The target was a Rieske domain-containing protein from Burkholderiaceae.

Target sequence: MSDIKCTDNVKSWARVDGLSSSATAFPAVAKIGDLRVVILDTGNGLRGVELACPHMKAPMSNGIMMGQGTMVRCPKHNFIFRLSDGKGVNCVGLNLKVYEVRRDGDGVEVLV

Starting nanobody, numbered sequentially: EVQLVESGGGLVQPGGSLRLSCAASGRTSSIYFMGWFRQAPGQEREFVALINWSSGSPDYSDSAKGRFTISRDNAKNTVYLQMNSLKPEDTGVYFCAAILRDPDLTMYWGQGTQVTVSS

All structures and binding effects here were computed rather than measured, so experiments might show otherwise.

## Variant 1

P58Q and D59N altered the binder's CDR2, and D102S its CDR3. D59 had packed against target M66 and hydrogen-bonded to the G67 backbone, while P58 and D102 only grazed target Q68 and R82, respectively. The mutant was predicted to bind less avidly than the starting design, which remained the current lead. No reliable pose emerged. Asparagine may have been a weaker hydrogen-bond acceptor than aspartate, but D59N was not tested alone.

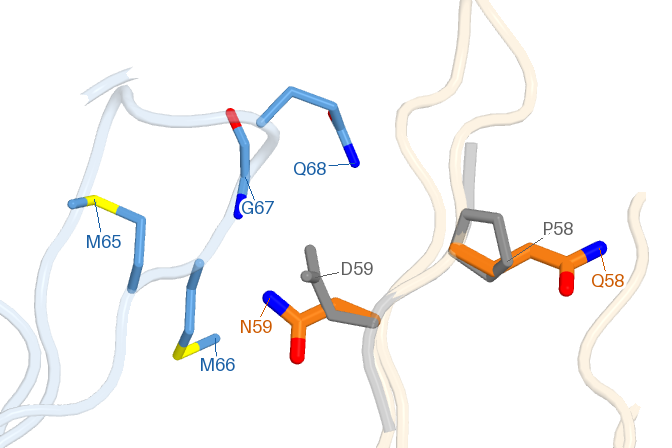
D59N and P58Q overlaid on the earlier pose near target M65 to Q68, with old side chains gray, new ones orange and target residues blue. Dashes in these pictures mark polar contacts in a single prediction; only those that persist from model to model count as bonds in the text.

## Variant 2

D59N was combined with P103A and L105G in CDR3. Besides D59's hold on target M66 and G67, P103 had made a backbone hydrogen bond to target R82, and L105 had packed against R82 and V89. The change hurt predicted binding severely and was discarded. The complex could not be modelled reliably, perhaps because contacts in two loops were disturbed together.

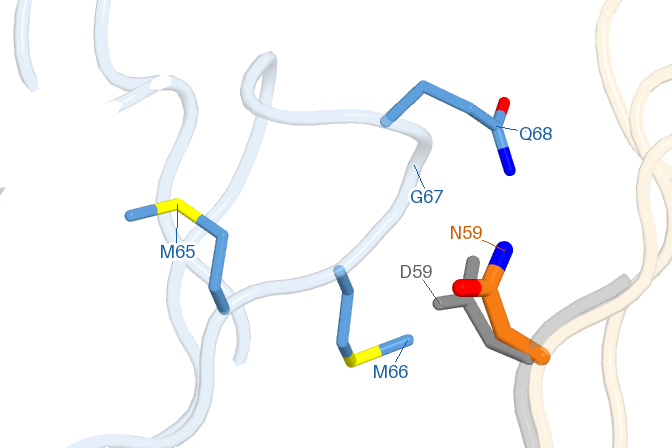
D59N overlaid on the earlier pose beside target M65 to Q68.

## Variant 3

L50G in CDR2 accompanied D102L and D104N in CDR3. L50 had packed against target M66, D102 had brushed R82, and D104 had formed a salt bridge with K87. Modelling marked this as a much worse binder, and it was dropped. Its placement was uncertain. Glycine at 50 plausibly left a hydrophobic gap beside target M66, although the other mutations may have contributed.

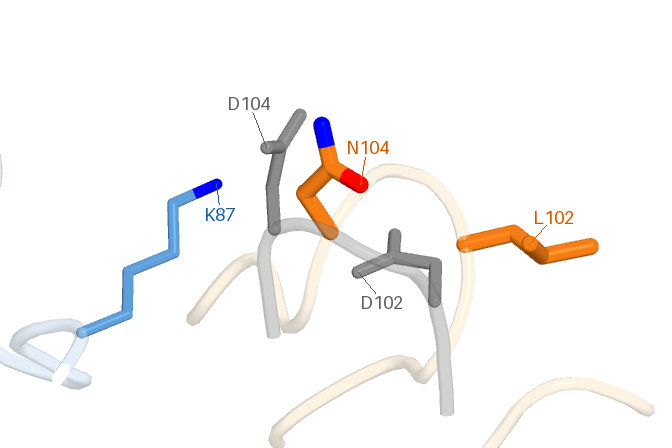
D104N and D102L overlaid on the earlier pose near target K87.

## Variant 4

S54K changed a CDR2 residue with no persistent target contact. D104N and L105G replaced the residues that paired with target K87 and packed against R82 and V89. Placed in the current lead, they shifted predicted binding unfavorably and were not kept. With no dependable pose, one possible explanation was that two CDR3 contacts were lost without compensation.

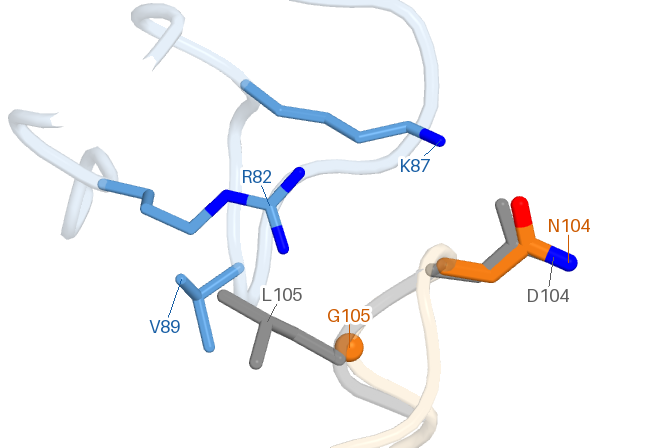
L105G and D104N overlaid on the earlier pose beside target R82, K87 and V89.

## Variant 5

Y32W in CDR1 joined S57V and P58N in CDR2. Y32 and P58 had lightly touched target T70 and Q68, respectively, while S57 had packed against Q68 and made a backbone hydrogen bond to it. Predicted binding held about steady, and the current lead was retained. The larger W32 packed against target T70, and framework R45 gained a backbone hydrogen bond to target N90. V57 only grazed Q68, and N58 made no lasting contact, so gains and losses may have cancelled.

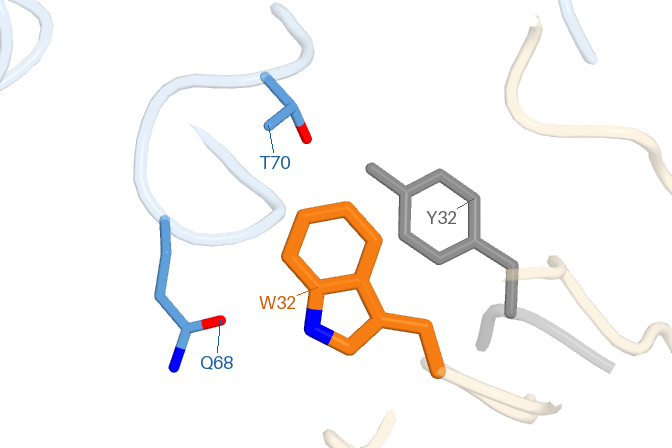
Y32W beside target Q68 and T70.

## Variant 6

P58L was tested with P103Q and D104F. The original residues had, respectively, brushed target Q68, hydrogen-bonded through backbone to R82 and paired with K87. The predicted outcome was a large loss of engagement, and the variant was set aside. No trustworthy pose was obtained. Replacing two prolines may have loosened the loops, and a bulky phenylalanine may have fitted poorly near the charged target residues.

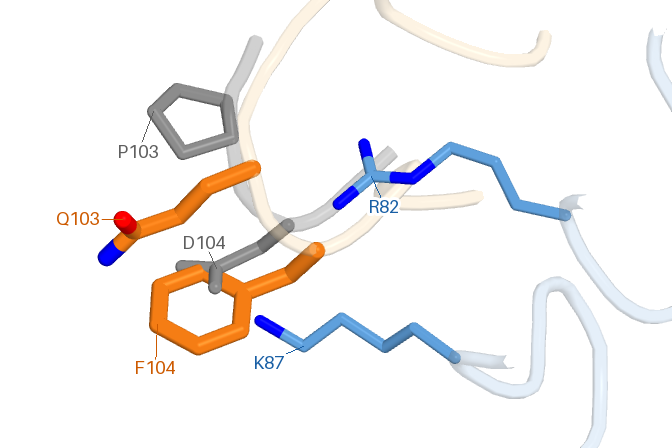
D104F and P103Q overlaid on the earlier pose near target R82 and K87.

## Variant 7

F33N replaced a CDR1 ring that had packed against target G67 and M71, and D104I replaced the salt-bridge partner of K87. The mutant was expected to bind far less avidly than the current lead and went no further. Its binding mode was unresolved. A small polar asparagine probably could not cover the methionine as phenylalanine had, though D104I confounded that reading.

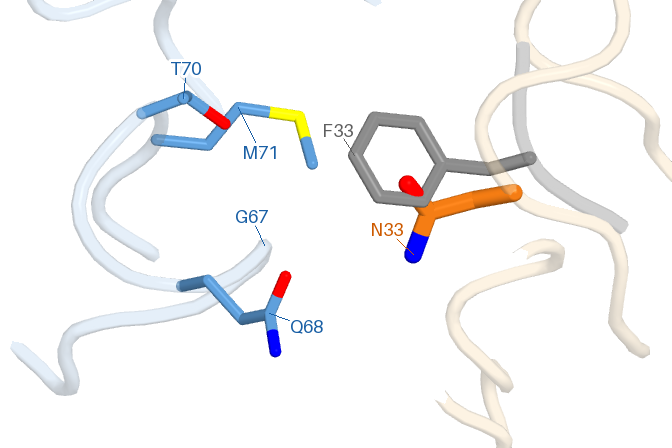
F33N beside target G67, Q68, T70 and M71.

## Variant 8

P58K altered a marginal contact with target Q68, and I99V shortened a CDR3 side chain that had packed against target V89. The change hurt predicted binding and was not adopted. The model gave no firm placement. Valine, one carbon smaller, may have reached V89 less well, or lysine may have disturbed CDR2.

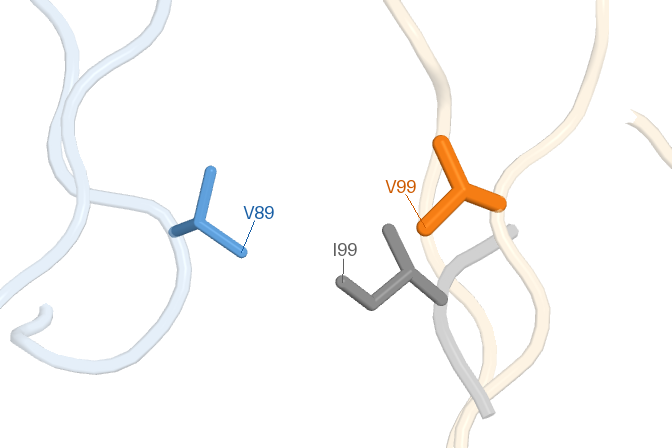
I99V beside target V89.

## Variant 9

D104N and L105G were tested as a pair, replacing the salt bridge to target K87 and the leucine against R82 and V89. The variant was predicted to be a worse binder and was rejected. It again lacked a dependable pose. The resemblance to variant 4 suggested that S54K had mattered little there.

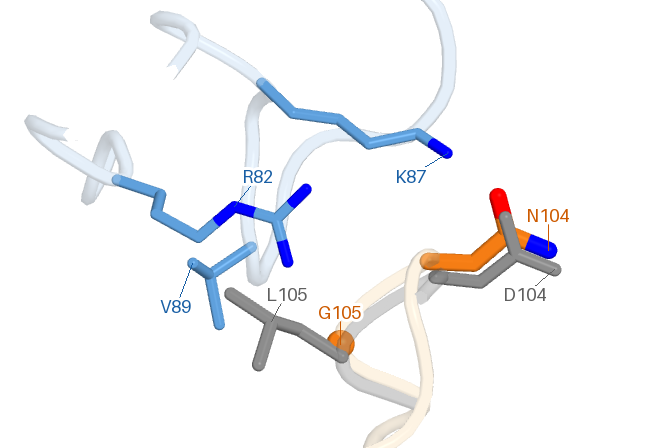
The L105G and D104N pair overlaid on the earlier pose near target R82, K87 and V89.

## Variant 10

D104G and L105G removed both the side chain paired with target K87 and the one resting on R82 and V89. Introduced into the current lead, they shifted computed binding unfavorably and were not retained. No pose could be assigned with confidence. In this background, the flexibility of adjacent glycines apparently did not repay the lost side-chain contacts.

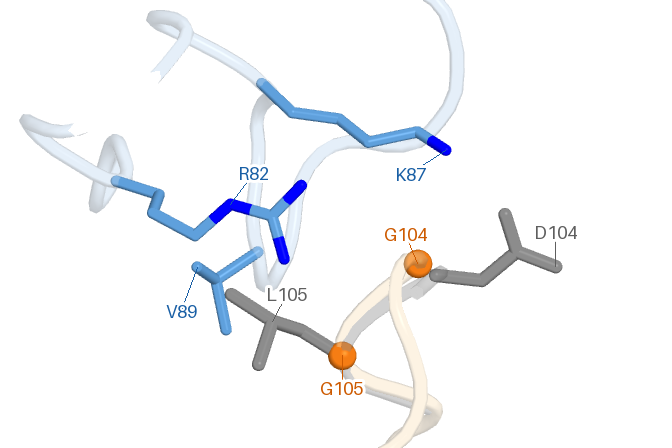
L105G and D104G overlaid on the earlier pose beside target R82, K87 and V89.

## Variant 11

F33L was combined with L100W and L105G. F33 had covered target G67 and M71, and L105 had lain against R82 and V89, whereas L100 in CDR3 had no stable contact. Predicted binding deteriorated sharply, leaving the current lead in place. The pose was uncertain. Leucine preserved hydrophobicity at 33 but may have lacked the necessary flat surface; either CDR3 mutation could also have contributed.

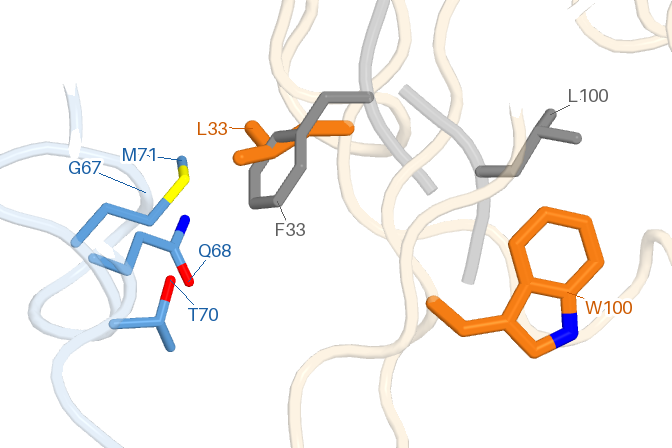
F33L and L100W with target G67, Q68, T70 and M71.

## Variant 12

F33Q and S57N replaced the ring against target G67 and M71 and the serine that contacted Q68. The computed outcome was a large loss, and neither was kept. No credible pose resulted. As in variant 7, a polar amide at 33 probably suited the methionine surface poorly, although S57N was not assessed separately.

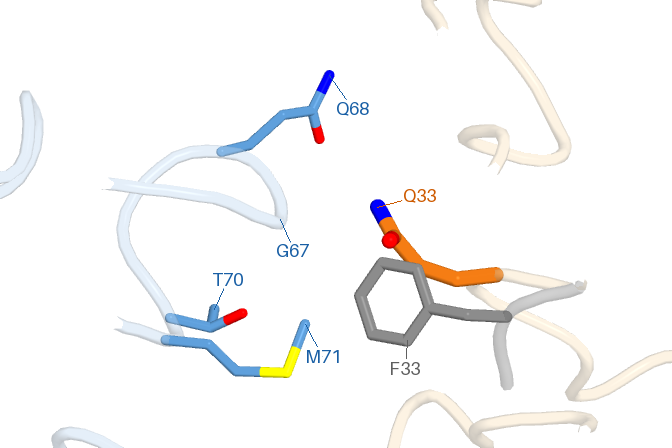
F33Q beside target G67, Q68, T70 and M71.

## Variant 13

F33M, S57L and I99V changed one residue in each CDR. Their predecessors had contacted target G67 and M71, Q68, and V89, respectively. The mutant was predicted to bind less avidly than the current lead and was discarded. Its orientation remained unclear. The decline was smaller than with other replacements of F33, perhaps because methionine retained some packing, but the accompanying mutations differed.

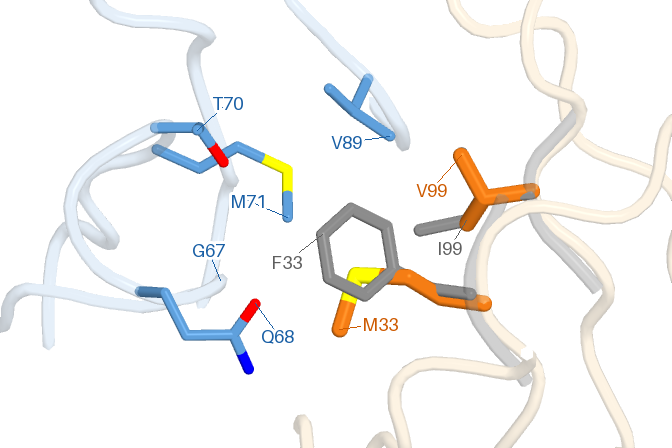
F33M and I99V with target G67, Q68, T70, M71 and V89.

## Variant 14

Y32V was tested with L50I and N52Y in CDR2. Y32 had skimmed target T70, L50 had packed against M66, and N52 had hydrogen-bonded to Q68. The change hurt modelled binding and was not carried forward. No secure pose was found. Tyrosine may have been too long to preserve the Q68 bond, and isoleucine's different branching may have fitted M66 less well.

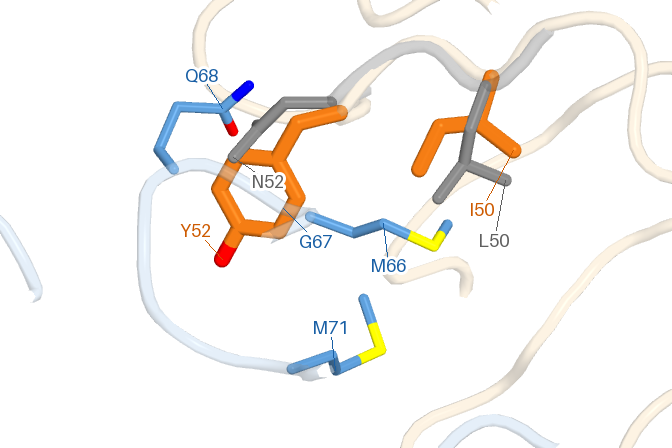
N52Y and L50I overlaid on the earlier pose near target M66, G67, Q68 and M71.

## Variant 15

S57I was paired with D104G. S57 had met target Q68 through packing and a backbone hydrogen bond, and D104 had formed the salt bridge with K87. The variant was predicted to be a better binder and became the current lead.

I57 packed against target Q68 without the hydrogen bond, and G104 made a backbone hydrogen bond to target R82. Binder Y32 now packed against target T70, and binder R45 gained a backbone hydrogen bond to N90. The salt bridge was therefore dispensable in the model. Glycine may have let CDR3 settle against R82 while isoleucine offered Q68 more surface, but neither effect was isolated.

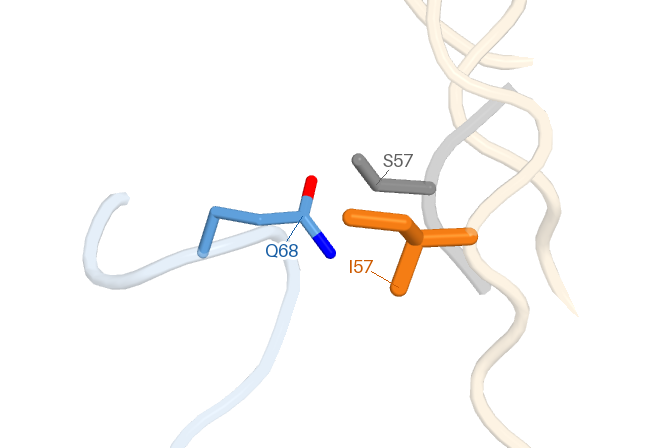
S57I beside target Q68.

## Variant 16

F33L, D59P and L105P were introduced into the new lead. F33 had packed against target G67 and M71, D59 had engaged M66 and the G67 backbone, and L105 had rested on R82. Together they shifted predicted binding very unfavorably and were dropped. No reliable complex emerged. Proline could not reproduce aspartate's side-chain hydrogen bond and may have strained either loop, compounding the loss of the ring.

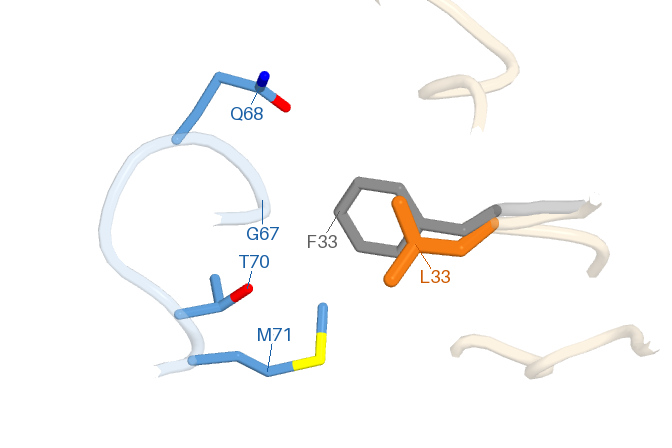
F33L overlaid on the earlier pose near target G67, Q68, T70 and M71.

## Variant 17

S55Y enlarged a CDR2 residue without a consistent target contact, and L105G removed the leucine against target R82. Predicted binding deteriorated greatly, so variant 15 remained the current lead. The pose was unresolved, and the contacts did not show whether the added tyrosine or the missing leucine was responsible.

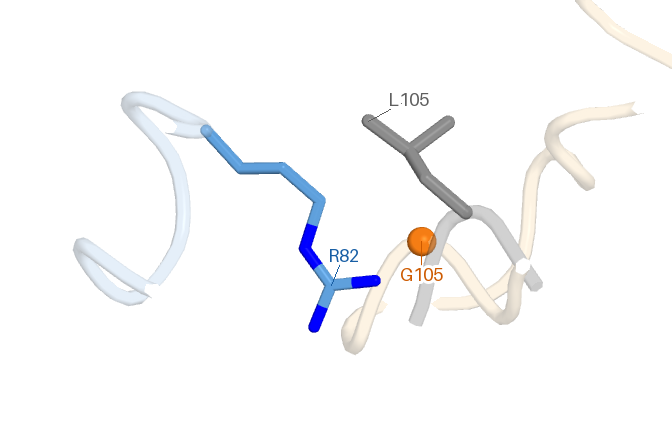
L105G beside target R82.

## Variant 18

Y32Q, I99L and L105G were combined. In the current lead, these positions had packed against target T70, M71 and R82, respectively. The predicted outcome was a large improvement in engagement, and all three were kept.

The pose shifted. Q32 had no steady contact, L99 packed against target V89, and G105 took over from G104 in making a backbone hydrogen bond to target R82. Binder T106 gained packing against V89, while binder M107 formed a backbone-to-backbone hydrogen bond with V89 and packed against N90. Binder E44 and R45 lost their contacts with target F79 and N90, respectively.

Every earlier variant containing L105G had lowered predicted binding, so its effect probably depended on context. Leucine at 99 and the two glycines may together have let CDR3 lie closer along target V89 and N90, although no single mutation could be credited.

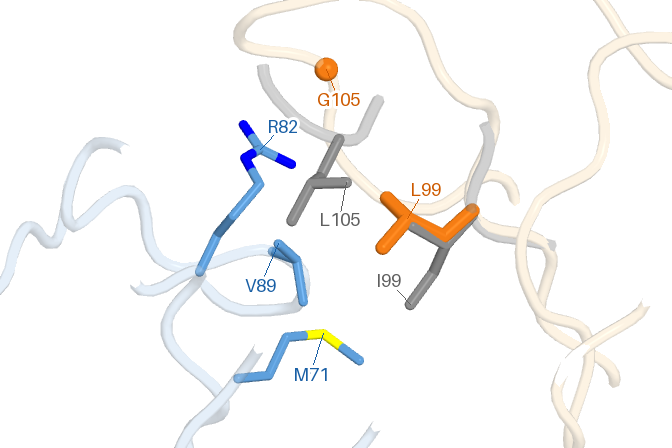
L105G and I99L near target M71, R82 and V89, with the old binder overlaid on the new pose.

## Final design and target preferences

Variant 18 was the best design overall, carrying Y32Q, S57I, I99L, D104G and L105G. Its interface was modelled with confidence, and its predicted binding far exceeded that of the starting nanobody.

Final sequence: EVQLVESGGGLVQPGGSLRLSCAASGRTSSIQFMGWFRQAPGQEREFVALINWSSGIPDYSDSAKGRFTISRDNAKNTVYLQMNSLKPEDTGVYFCAALLRDPGGTMYWGQGTQVTVSS

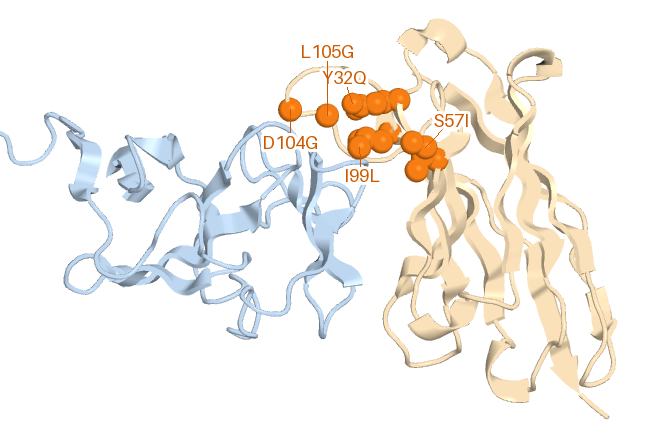
The final complex, with the target pale blue, the binder pale orange and side chains differing from the start as orange spheres.

Around target M66 to M71, the predictions favored an aromatic binder F33 against G67 and M71, and a hydrophobic L50 against M66. Target Q68 took a hydrogen bond from binder N52 and packing from I57, while binder D59 hydrogen-bonded to the target G67 backbone. The framework also carried the interface, although it was never mutated: binder F47 met target M66, R73, N78 and I80, F37 met I80 and N90, and W109 met N90.

In CDR3, the predictions favored packing around target V89 by binder L99, T106 and M107, with backbone hydrogen bonds from G105 to target R82 and from M107 to V89. Neither an acidic partner for target K87 nor an aromatic residue at binder position 32 was required.

The predictions argued against replacing binder F33, L50, N52, D59 or P103, or shortening residue 99 to valine, although each was tested only alongside other mutations. They favored glycine at binder position 105 only in combination with Q32, I57, L99 and G104.